The target is an addiction module antidote of the HigA family, from Pseudomonadota: MRNTKRRPVTVGEMLVTEFLEPMNIEISELAEAMGVHRNTLSRIAHDKGTLTAPMAIKLAAALGNTPEFWLNIQHAVELWDVRHRAYEQEAKNVRRVKPHELPLKQA

The starting antibody Fv, with each chain numbered sequentially, is: VH: QVQLVQSGAEVKKPGASVKVSCKASGYTFTNYIINWMRQAPGQGLEWMGWISPKDGDTTYADKFQGRVTFTLDTSISTAYMELSRLRSDDTAVYYCARVLGKDDPGSLSKWGQGTLVTVSS VL: DVVMTQSPLSLPVTLGQPASISCRSSQSLLDSAEFNWLHWYLQKPGQSPQLLIYLVSMKAWGVPDRFSGSGSGTDFTLKISRVEAEDVGVYYCMQANQEPDTFGQGTKLEIK

This is the structural model for those sequences.
């Protein structure tokens, strides 16, 4: 592996690089259009908060795409972070459950 | 919109050098790595390497090591690719492309329009 | 170097019908986090390439829902559920798991 860094693009990066910068608009302007507080949107743009489904709906409505576009980006990054940094810790000491042997259980 | 605008077509003789420019607009130039690719006539795409505008770090594909140099002028948001000791098999369209995310080096979201370099004797 | 092999290399399709493009890598593209660094590009006639799909299945901005990607390890597929005239061009897969980054040979999709 020769790449210096590797991580999927984040919601904040996508928002800034593909929407805010090319459209030449500020976070405050987008927040106003969405009817949300600037701080809430700023946290999303800086990857400091979780994008909720209601917020994804508002973001998509304001920007002309779909909530799934945003939520899929977030899910990819979240899964990357867990698997890359802490995957084995998340599964450590987790027991695999098995189906009970049938046919009868004592009530 | 994010745009990468490249310099015009060039005709060169074997042994010469060519310098292709790639001017970026619509985003913060220093935040994103620029990759260079080429495409010979009737052939597929070939990766040449990248340059980071943040710190000037470069990586060159081994095939081009020693003949290619990537440089920058951050004051005009422009990346350059110079290829020396040209041969006829260097005839190709050369592309610059910007990465999608700062840490996503292979997802080339925006490409320049391409620069045809023709090397003929 | 990782060799990327596409099939078919030429894909004539009837308008409105599905299309499927295969991409095979000579080495697994799966990293330690179980991500495959495999991307798809479309080069329309007379244009530069454009990113369609990154990380096997993630659609780039502006890509219609009729495009989808799947696969893991060494075998990957791009599907178009219903081909439209604007889909004409050459499709490239690209791996970014190991340097040098490498592309497939391309699949030329055209309306028959």
């Amino acid at each position: 592996m020769r790449n210096t860094k590797r991580r999927p693009v984040t919601v904040g990066e996508m928002l800034v690089t593909e929407f805010l910068e090319p459209m030449n608009i500020e976070i405050s302007e987008l927040a106003e259009a969405m009817g949300v507080h600037r701080n809430t949107l700023s946290r999303i743009a800086h990857d400091k908060g979780t994008l909720t489904a209601p917020m994804a709906i508002k973001l998509a409505a304001a920007l002309g795409n779909t909530p799934e576009f945003w939520l899929n980006i977030q899910h990819a990054v979240e899964l990357w972070d867990v698997r890359h940094r802490a995957y084995e810790q998340e599964a450590k000491n987790v027991r695999r459950v098995k189906p009970h042997e049938l046919p009868l259980k004592q009530a | 919109q994010v745009q990468l605008v490249q310099s015009g077509a060039e005709v060169k003789k074997p042994g010469a050098s060519v310098k292709v420019s790639c001017k970026a607009s619509g985003y913060t130039f220093t935040n994103y790595i620029i990759n260079w690719m080429r495409q010979a006539p009737g052939q597929g795409l070939e990766w040449m390497g990248w340059i980071s505008p943040k710190d000037g770090d470069t990586t060159y594909a081994d095939k081009f090591q020693g003949r290619v140099t990537f440089t920058l002028d951050t004051s005009i948001s422009t990346a350059y690719m110079e290829l020396s000791r040209l041969r006829s098999d260097d005839t190709a369209v050369y592309y610059c492309a910007r990465v999608l995310g700062k840490d996503d080096p292979g997802s080339l979201s925006k490409w320049g329009q391409g620069t045809l370099v023709t090397v003929s004797s | 170097d990782v060799v990327m092999t596409q099939s078919p290399l030429s894909l004539p399709v009837t308008l409105g019908q599905p299309a499927s493009i295969s991409c095979r890598s000579s080495q697994s593209l799966l990293d330690s986090a179980e991500f495959n660094w495999l991307h798809w590009y479309l080069q329309k006639p007379g244009q530069s390439p454009q990113l369609l799909i990154y990380l096997v299945s993630m659609k780039a901005w502006g890509v219609p829902d009729r495009f989808s990607g799947s696969g893991s390890g060494t075998d990957f597929t791009l599907k178009i559920s219903r081909v439209e005239a604007e889909d004409v061009g050459v499709y490239y897969c690209m791996q970014a798991n190991q340097e040098p980054d490498t592309f497939g040979q391309g699949t030329k999709l055209e309306i028959k």

All structures and outcomes here are computed predictions, and none has been tested by experiment.

## Heavy-chain 32 and light-chain 54

Heavy-chain Tyr32Asn with light-chain Tyr54Leu is predicted to impair binding, so the starting design remains the reference for comparison. The heavy-chain tyrosine rests against target Thr17 and the light-chain one against target Val9. Smaller side chains may cover these surfaces poorly, but the mutant cannot be placed reliably, and neither replacement can be singled out.

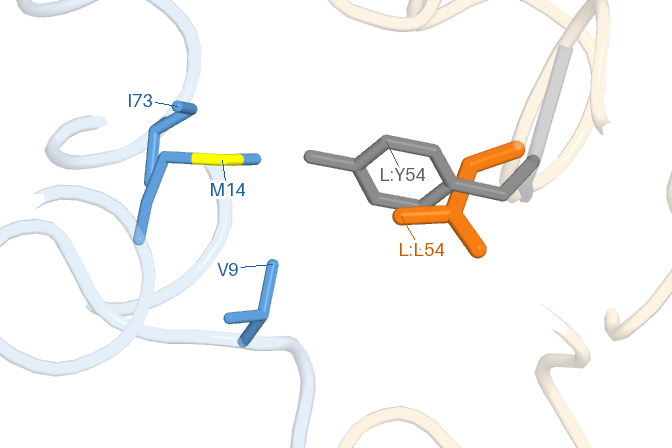
Light-chain Tyr54Leu laid onto the reference pose, with the old side chain gray, the new one orange, and target Val9, Met14 and Ile73 blue. Only one of the repeated predictions is pictured each time, with dashes for its possible hydrogen bonds; the text goes by what most predictions agree on, which may be fewer bonds.

## Light-chain 60

With light-chain Ala60Met, the modelled interface improves, and this mutant becomes the reference. The framework alanine only grazes target Phe69, whereas methionine lies against target Glu18, probably thanks to its longer, flexible side chain. Elsewhere, heavy-chain Arg98 shifts its salt bridge from target Glu18 to Glu21 and meets Thr17. Heavy-chain Val2 also reaches target Glu21, while heavy-chain Gln1 loses a backbone hydrogen bond to target Pro22.

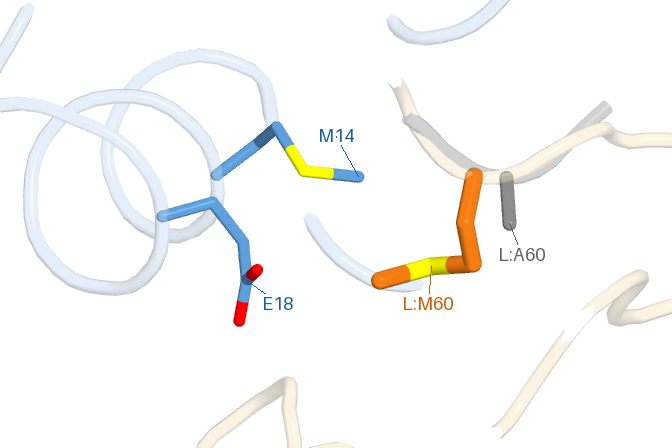
Light-chain Ala60Met beside target Met14 and Glu18.

## Heavy-chain 105 and light-chain 37

Combining heavy-chain Pro105Ser and light-chain Trp37Ile is expected to hurt, and neither is kept. Proline and serine both make only glancing contact. The tryptophan, however, spans target Arg6, Arg7, Pro8 and Trp80, of which isoleucine retains just Arg6. Losing the broad ring is the likelier cause, although heavy-chain packing on target Thr17 and Glu21 also diminishes.

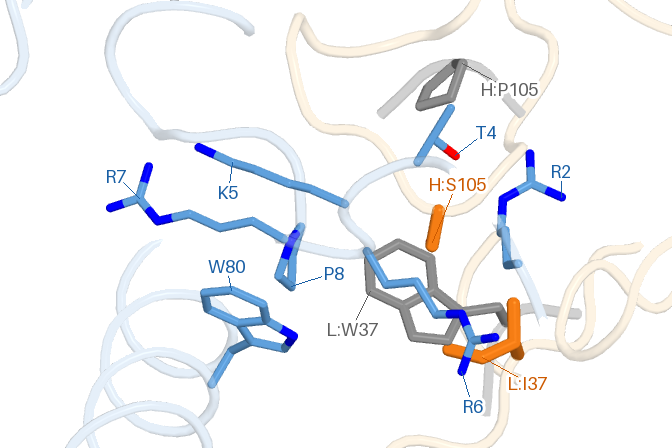
Light-chain Trp37Ile and heavy-chain Pro105Ser with target Arg2, Thr4 through Pro8, and Trp80.

## Heavy-chain 103 and light-chain 99

Heavy-chain Asp103Glu plus light-chain Glu99Val leaves predicted affinity about level, so the reference stands. Glu103 keeps the backbone hydrogen bond to target Arg7, giving up packing on target Lys5 but escaping the like charge of target Glu13. Val99 still touches target Arg2, without the salt bridge. Small gains and losses may cancel.

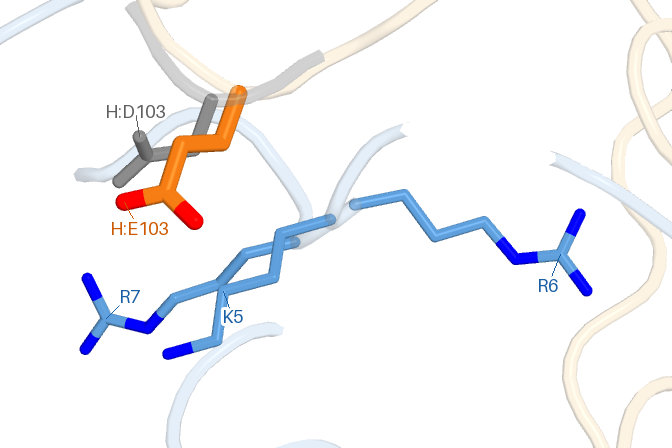
Heavy-chain Asp103Glu near target Lys5, Arg6 and Arg7.

## Heavy-chain 27 and 106

The mutant carrying heavy-chain Tyr27Gln and Gly106Tyr is far inferior by the score and is dropped. In the reference, Tyr27 leans on target Glu21, and Gly106 has no lasting target contact. A bulky ring in place of glycine could distort CDR-H3, but without a dependable pose, that cannot be separated from the loss of Tyr27.

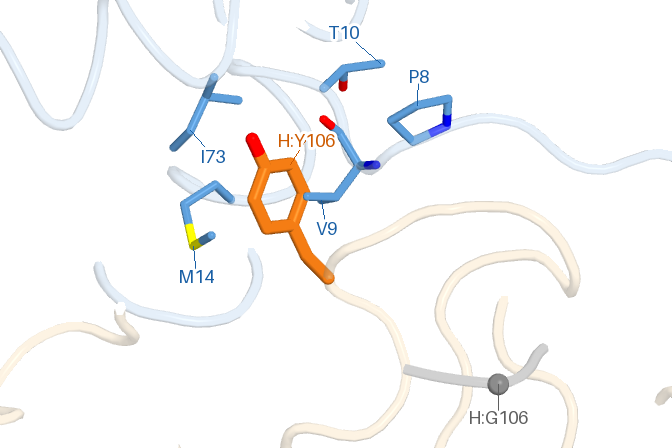
Heavy-chain Gly106Tyr overlaid on the reference pose, near target Pro8, Val9, Thr10, Met14 and Ile73.

## Light-chain 96

Predicted affinity is much lower with light-chain Ala96Gln, and the reference keeps alanine. Backbone hydrogen bonds link Ala96 to target Arg2 and Arg6, and glutamine preserves only the second. The salt bridge from heavy-chain Arg98 to target Glu21 also disappears. These losses may not explain so large a drop; perhaps a long polar side chain fits this part of CDR-L3 badly.

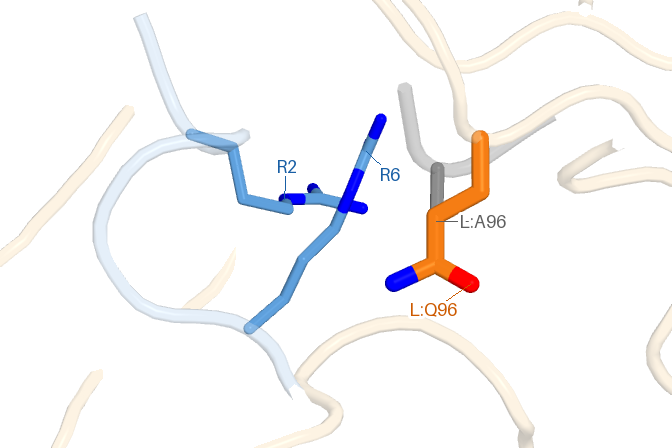
Light-chain Ala96Gln with target Arg2 and Arg6.

## Heavy-chain 98 and light-chain 35

When heavy-chain Arg98Leu joins light-chain Phe35Trp, the modelled interface deteriorates, so both are discarded. Leucine loses the arginine's salt bridge to target Glu21 and its contact with Thr17. Tryptophan still covers target Ala76, Leu79 and Trp80 but misses Pro8. Light-chain Glu34 and Met60 also part from target Arg83 and Glu18, respectively. The lost charge, the larger ring or both could be responsible.

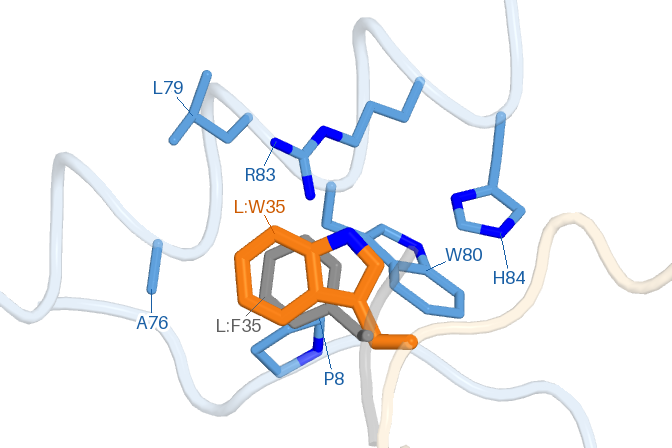
Light-chain Phe35Trp among target Pro8, Ala76, Leu79, Trp80, Arg83 and His84.

## Isoleucine at heavy-chain 101

Heavy-chain Gly101Ile is predicted to impair binding severely and is not retained. The glycine just brushes target Val9 and Glu13, and the mutant yields no trustworthy pose. There may be no room for a side chain here, or the loop may need glycine's backbone freedom.

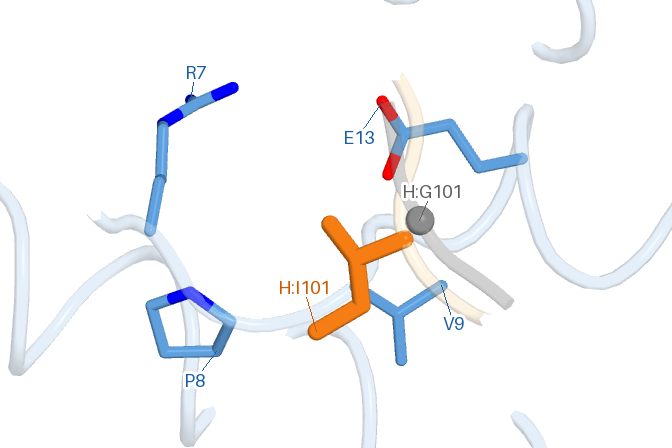
Heavy-chain Gly101Ile superimposed on the reference pose, with target Arg7, Pro8, Val9 and Glu13.

## Glutamine at heavy-chain 101

Heavy-chain Gly101Gln is expected to hurt greatly, leaving the reference unchanged. Again, no reliable pose shows what becomes of glycine's light contacts. Since a flexible polar residue fares as poorly as a branched hydrophobic one, size or loop geometry probably matters more than polarity.

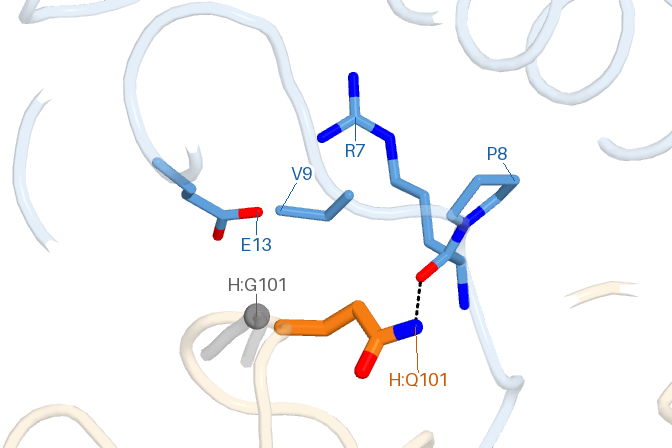
Heavy-chain Gly101Gln with target Arg7, Pro8, Val9 and Glu13.

## Light-chain 54 and 98

Light-chain Tyr54Phe and Gln98Glu together are comparable to the reference by the score and are not adopted. Phenylalanine contacts target Val9 and Met14 just as tyrosine does, suggesting that the ring matters more than its hydroxyl. Position 98 goes from no stable contact to a faint one with target Met1.

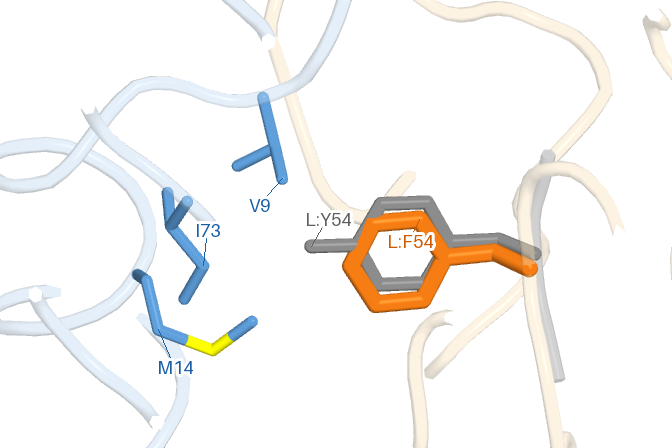
Light-chain Tyr54Phe beside target Val9, Met14 and Ile73.

## Light-chain 34 and 97

After light-chain Glu34Gly and Asn97Leu, predicted affinity hardly moves, and the reference stays. Glycine gives up packing and a salt bridge with target Arg83, while leucine gives up hydrogen bonds to target Arg6. Heavy-chain Leu100 takes over from heavy-chain Tyr32 against target Thr17. The lost polar contacts seem to add little net benefit, possibly because water competes for them.

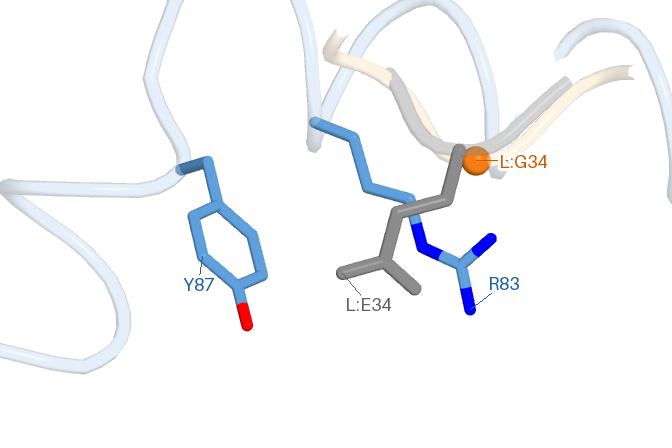
Light-chain Glu34Gly near target Arg83 and Tyr87.

## Light-chain 96 and 101

Light-chain Ala96Val with Asp101Phe is predicted to improve binding, and both enter the reference. Valine keeps the backbone hydrogen bond to target Arg6 but not the one to Arg2. Phenylalanine trades aspartate's salt bridge with Arg2 for packing on Arg6, whose long side chain and flat charged group can suit an aromatic ring. Heavy-chain Leu100 gains contact with target Thr17, and light-chain Ser32 with target Tyr87. Compact valine may fit where glutamine does not, but credit belongs to the pair.

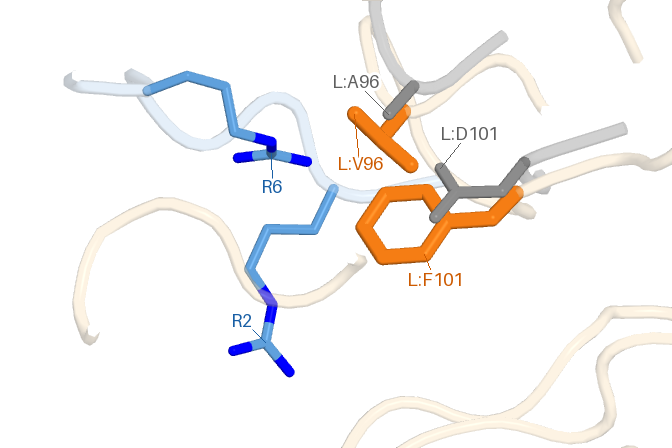
Light-chain Ala96Val and Asp101Phe with target Arg2 and Arg6.

## Heavy-chain 32 and 103

Heavy-chain Tyr32Arg and Asp103Glu are jointly expected to make little difference, so neither is carried forward. Tyrosine hydrogen-bonds to target Thr17 and Glu21; arginine keeps the first bond and forms a salt bridge with Glu21. Glu103 adds a salt bridge to the existing contacts with target Arg7. Heavy-chain Arg98 also pairs with target Glu18, while light-chain Ser32 leaves target Tyr87. The cost of stripping water from charged groups may offset the extra bridges.

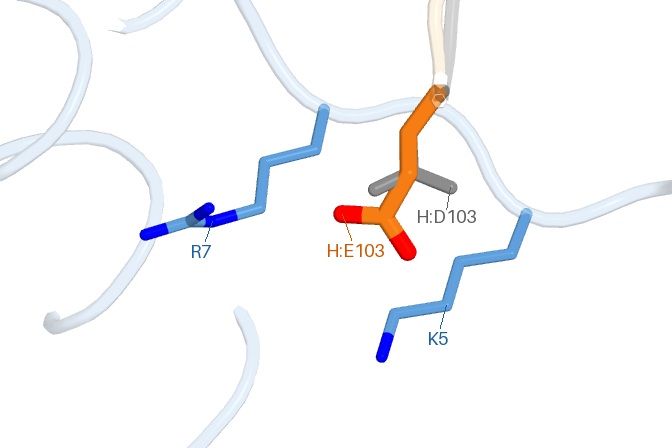
Heavy-chain Asp103Glu beside target Lys5 and Arg7.

## Heavy-chain 102 and light-chain 60

With heavy-chain Lys102Asn and light-chain Met60Arg, predicted affinity is lower, and the reference is retained. Asparagine keeps lysine's backbone hydrogen bond to target Glu13 and adds packing and another hydrogen bond. Arginine replaces methionine's packing on target Glu18 with a salt bridge. These attractive-looking contacts do not explain the outcome, but the antibody sits differently, which may worsen the overall fit.

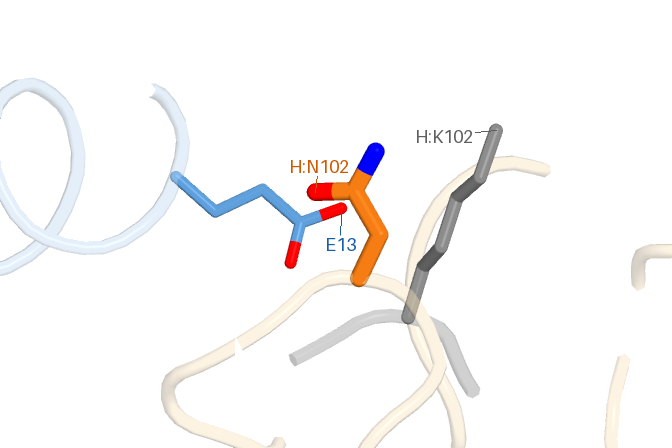
Heavy-chain Lys102Asn next to target Glu13.

## Heavy-chain 107 and light-chain 97

Heavy-chain Ser107Leu plus light-chain Asn97Leu is superior by the score and becomes the reference. Where serine only skims target Val9, Leu107 settles against it, a natural hydrophobic match. Light-chain position 97 has marginal contact with target Arg6 both before and after. Leu107 is thus the more plausible contributor, though it is never tested alone. The gain comes despite heavy-chain Lys102 now lying near the like-charged target Arg7.

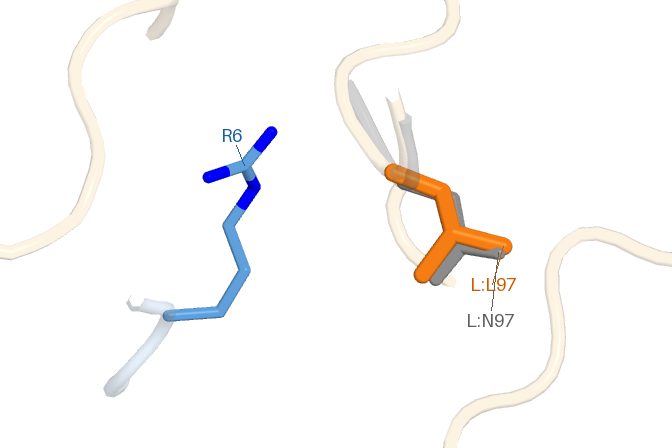
Light-chain Asn97Leu next to target Arg6.

## What the predictions favor

The best design of the series, far superior to the start by the score, is: VH: QVQLVQSGAEVKKPGASVKVSCKASGYTFTNYIINWMRQAPGQGLEWMGWISPKDGDTTYADKFQGRVTFTLDTSISTAYMELSRLRSDDTAVYYCARVLGKDDPGLLSKWGQGTLVTVSS VL: DVVMTQSPLSLPVTLGQPASISCRSSQSLLDSAEFNWLHWYLQKPGQSPQLLIYLVSMKMWGVPDRFSGSGSGTDFTLKISRVEAEDVGVYYCMQVLQEPFTFGQGTKLEIK

It carries heavy-chain Ser107Leu and light-chain Ala60Met, Ala96Val, Asn97Leu and Asp101Phe, and its interface is modelled with confidence.

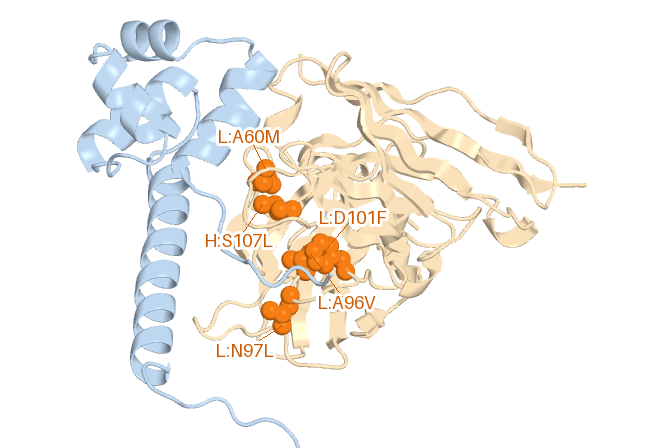
The final complex, with the target pale blue, the antibody pale orange, and side chains that differ from the start as orange spheres.

The predictions favor hydrophobic and aromatic cover from target Arg6 to Val9 and around Met14. Light-chain Trp37 and Phe101, a ring at light-chain 54, and heavy-chain Leu100 and Leu107 supply it, while light-chain Met60 reaches target Met14 and Glu18. Light-chain Phe35 extends the cover to the helix bearing target Trp80, and light-chain Trp61, never varied, meets target Phe19 and Phe69.

Among polar contacts, the preferred design keeps heavy-chain Arg98 paired with target Glu21, and backbone hydrogen bonds from light-chain 96 and heavy-chain 102 and 103 to target Arg6, Glu13 and Arg7, respectively.

The predictions also favor glycine at heavy-chain 101, probably at 106 too, and a compact nonpolar residue at light-chain 96. They discourage trading interface aromatics for smaller side chains, though that evidence comes from paired replacements, and they show no reward for simply adding salt bridges.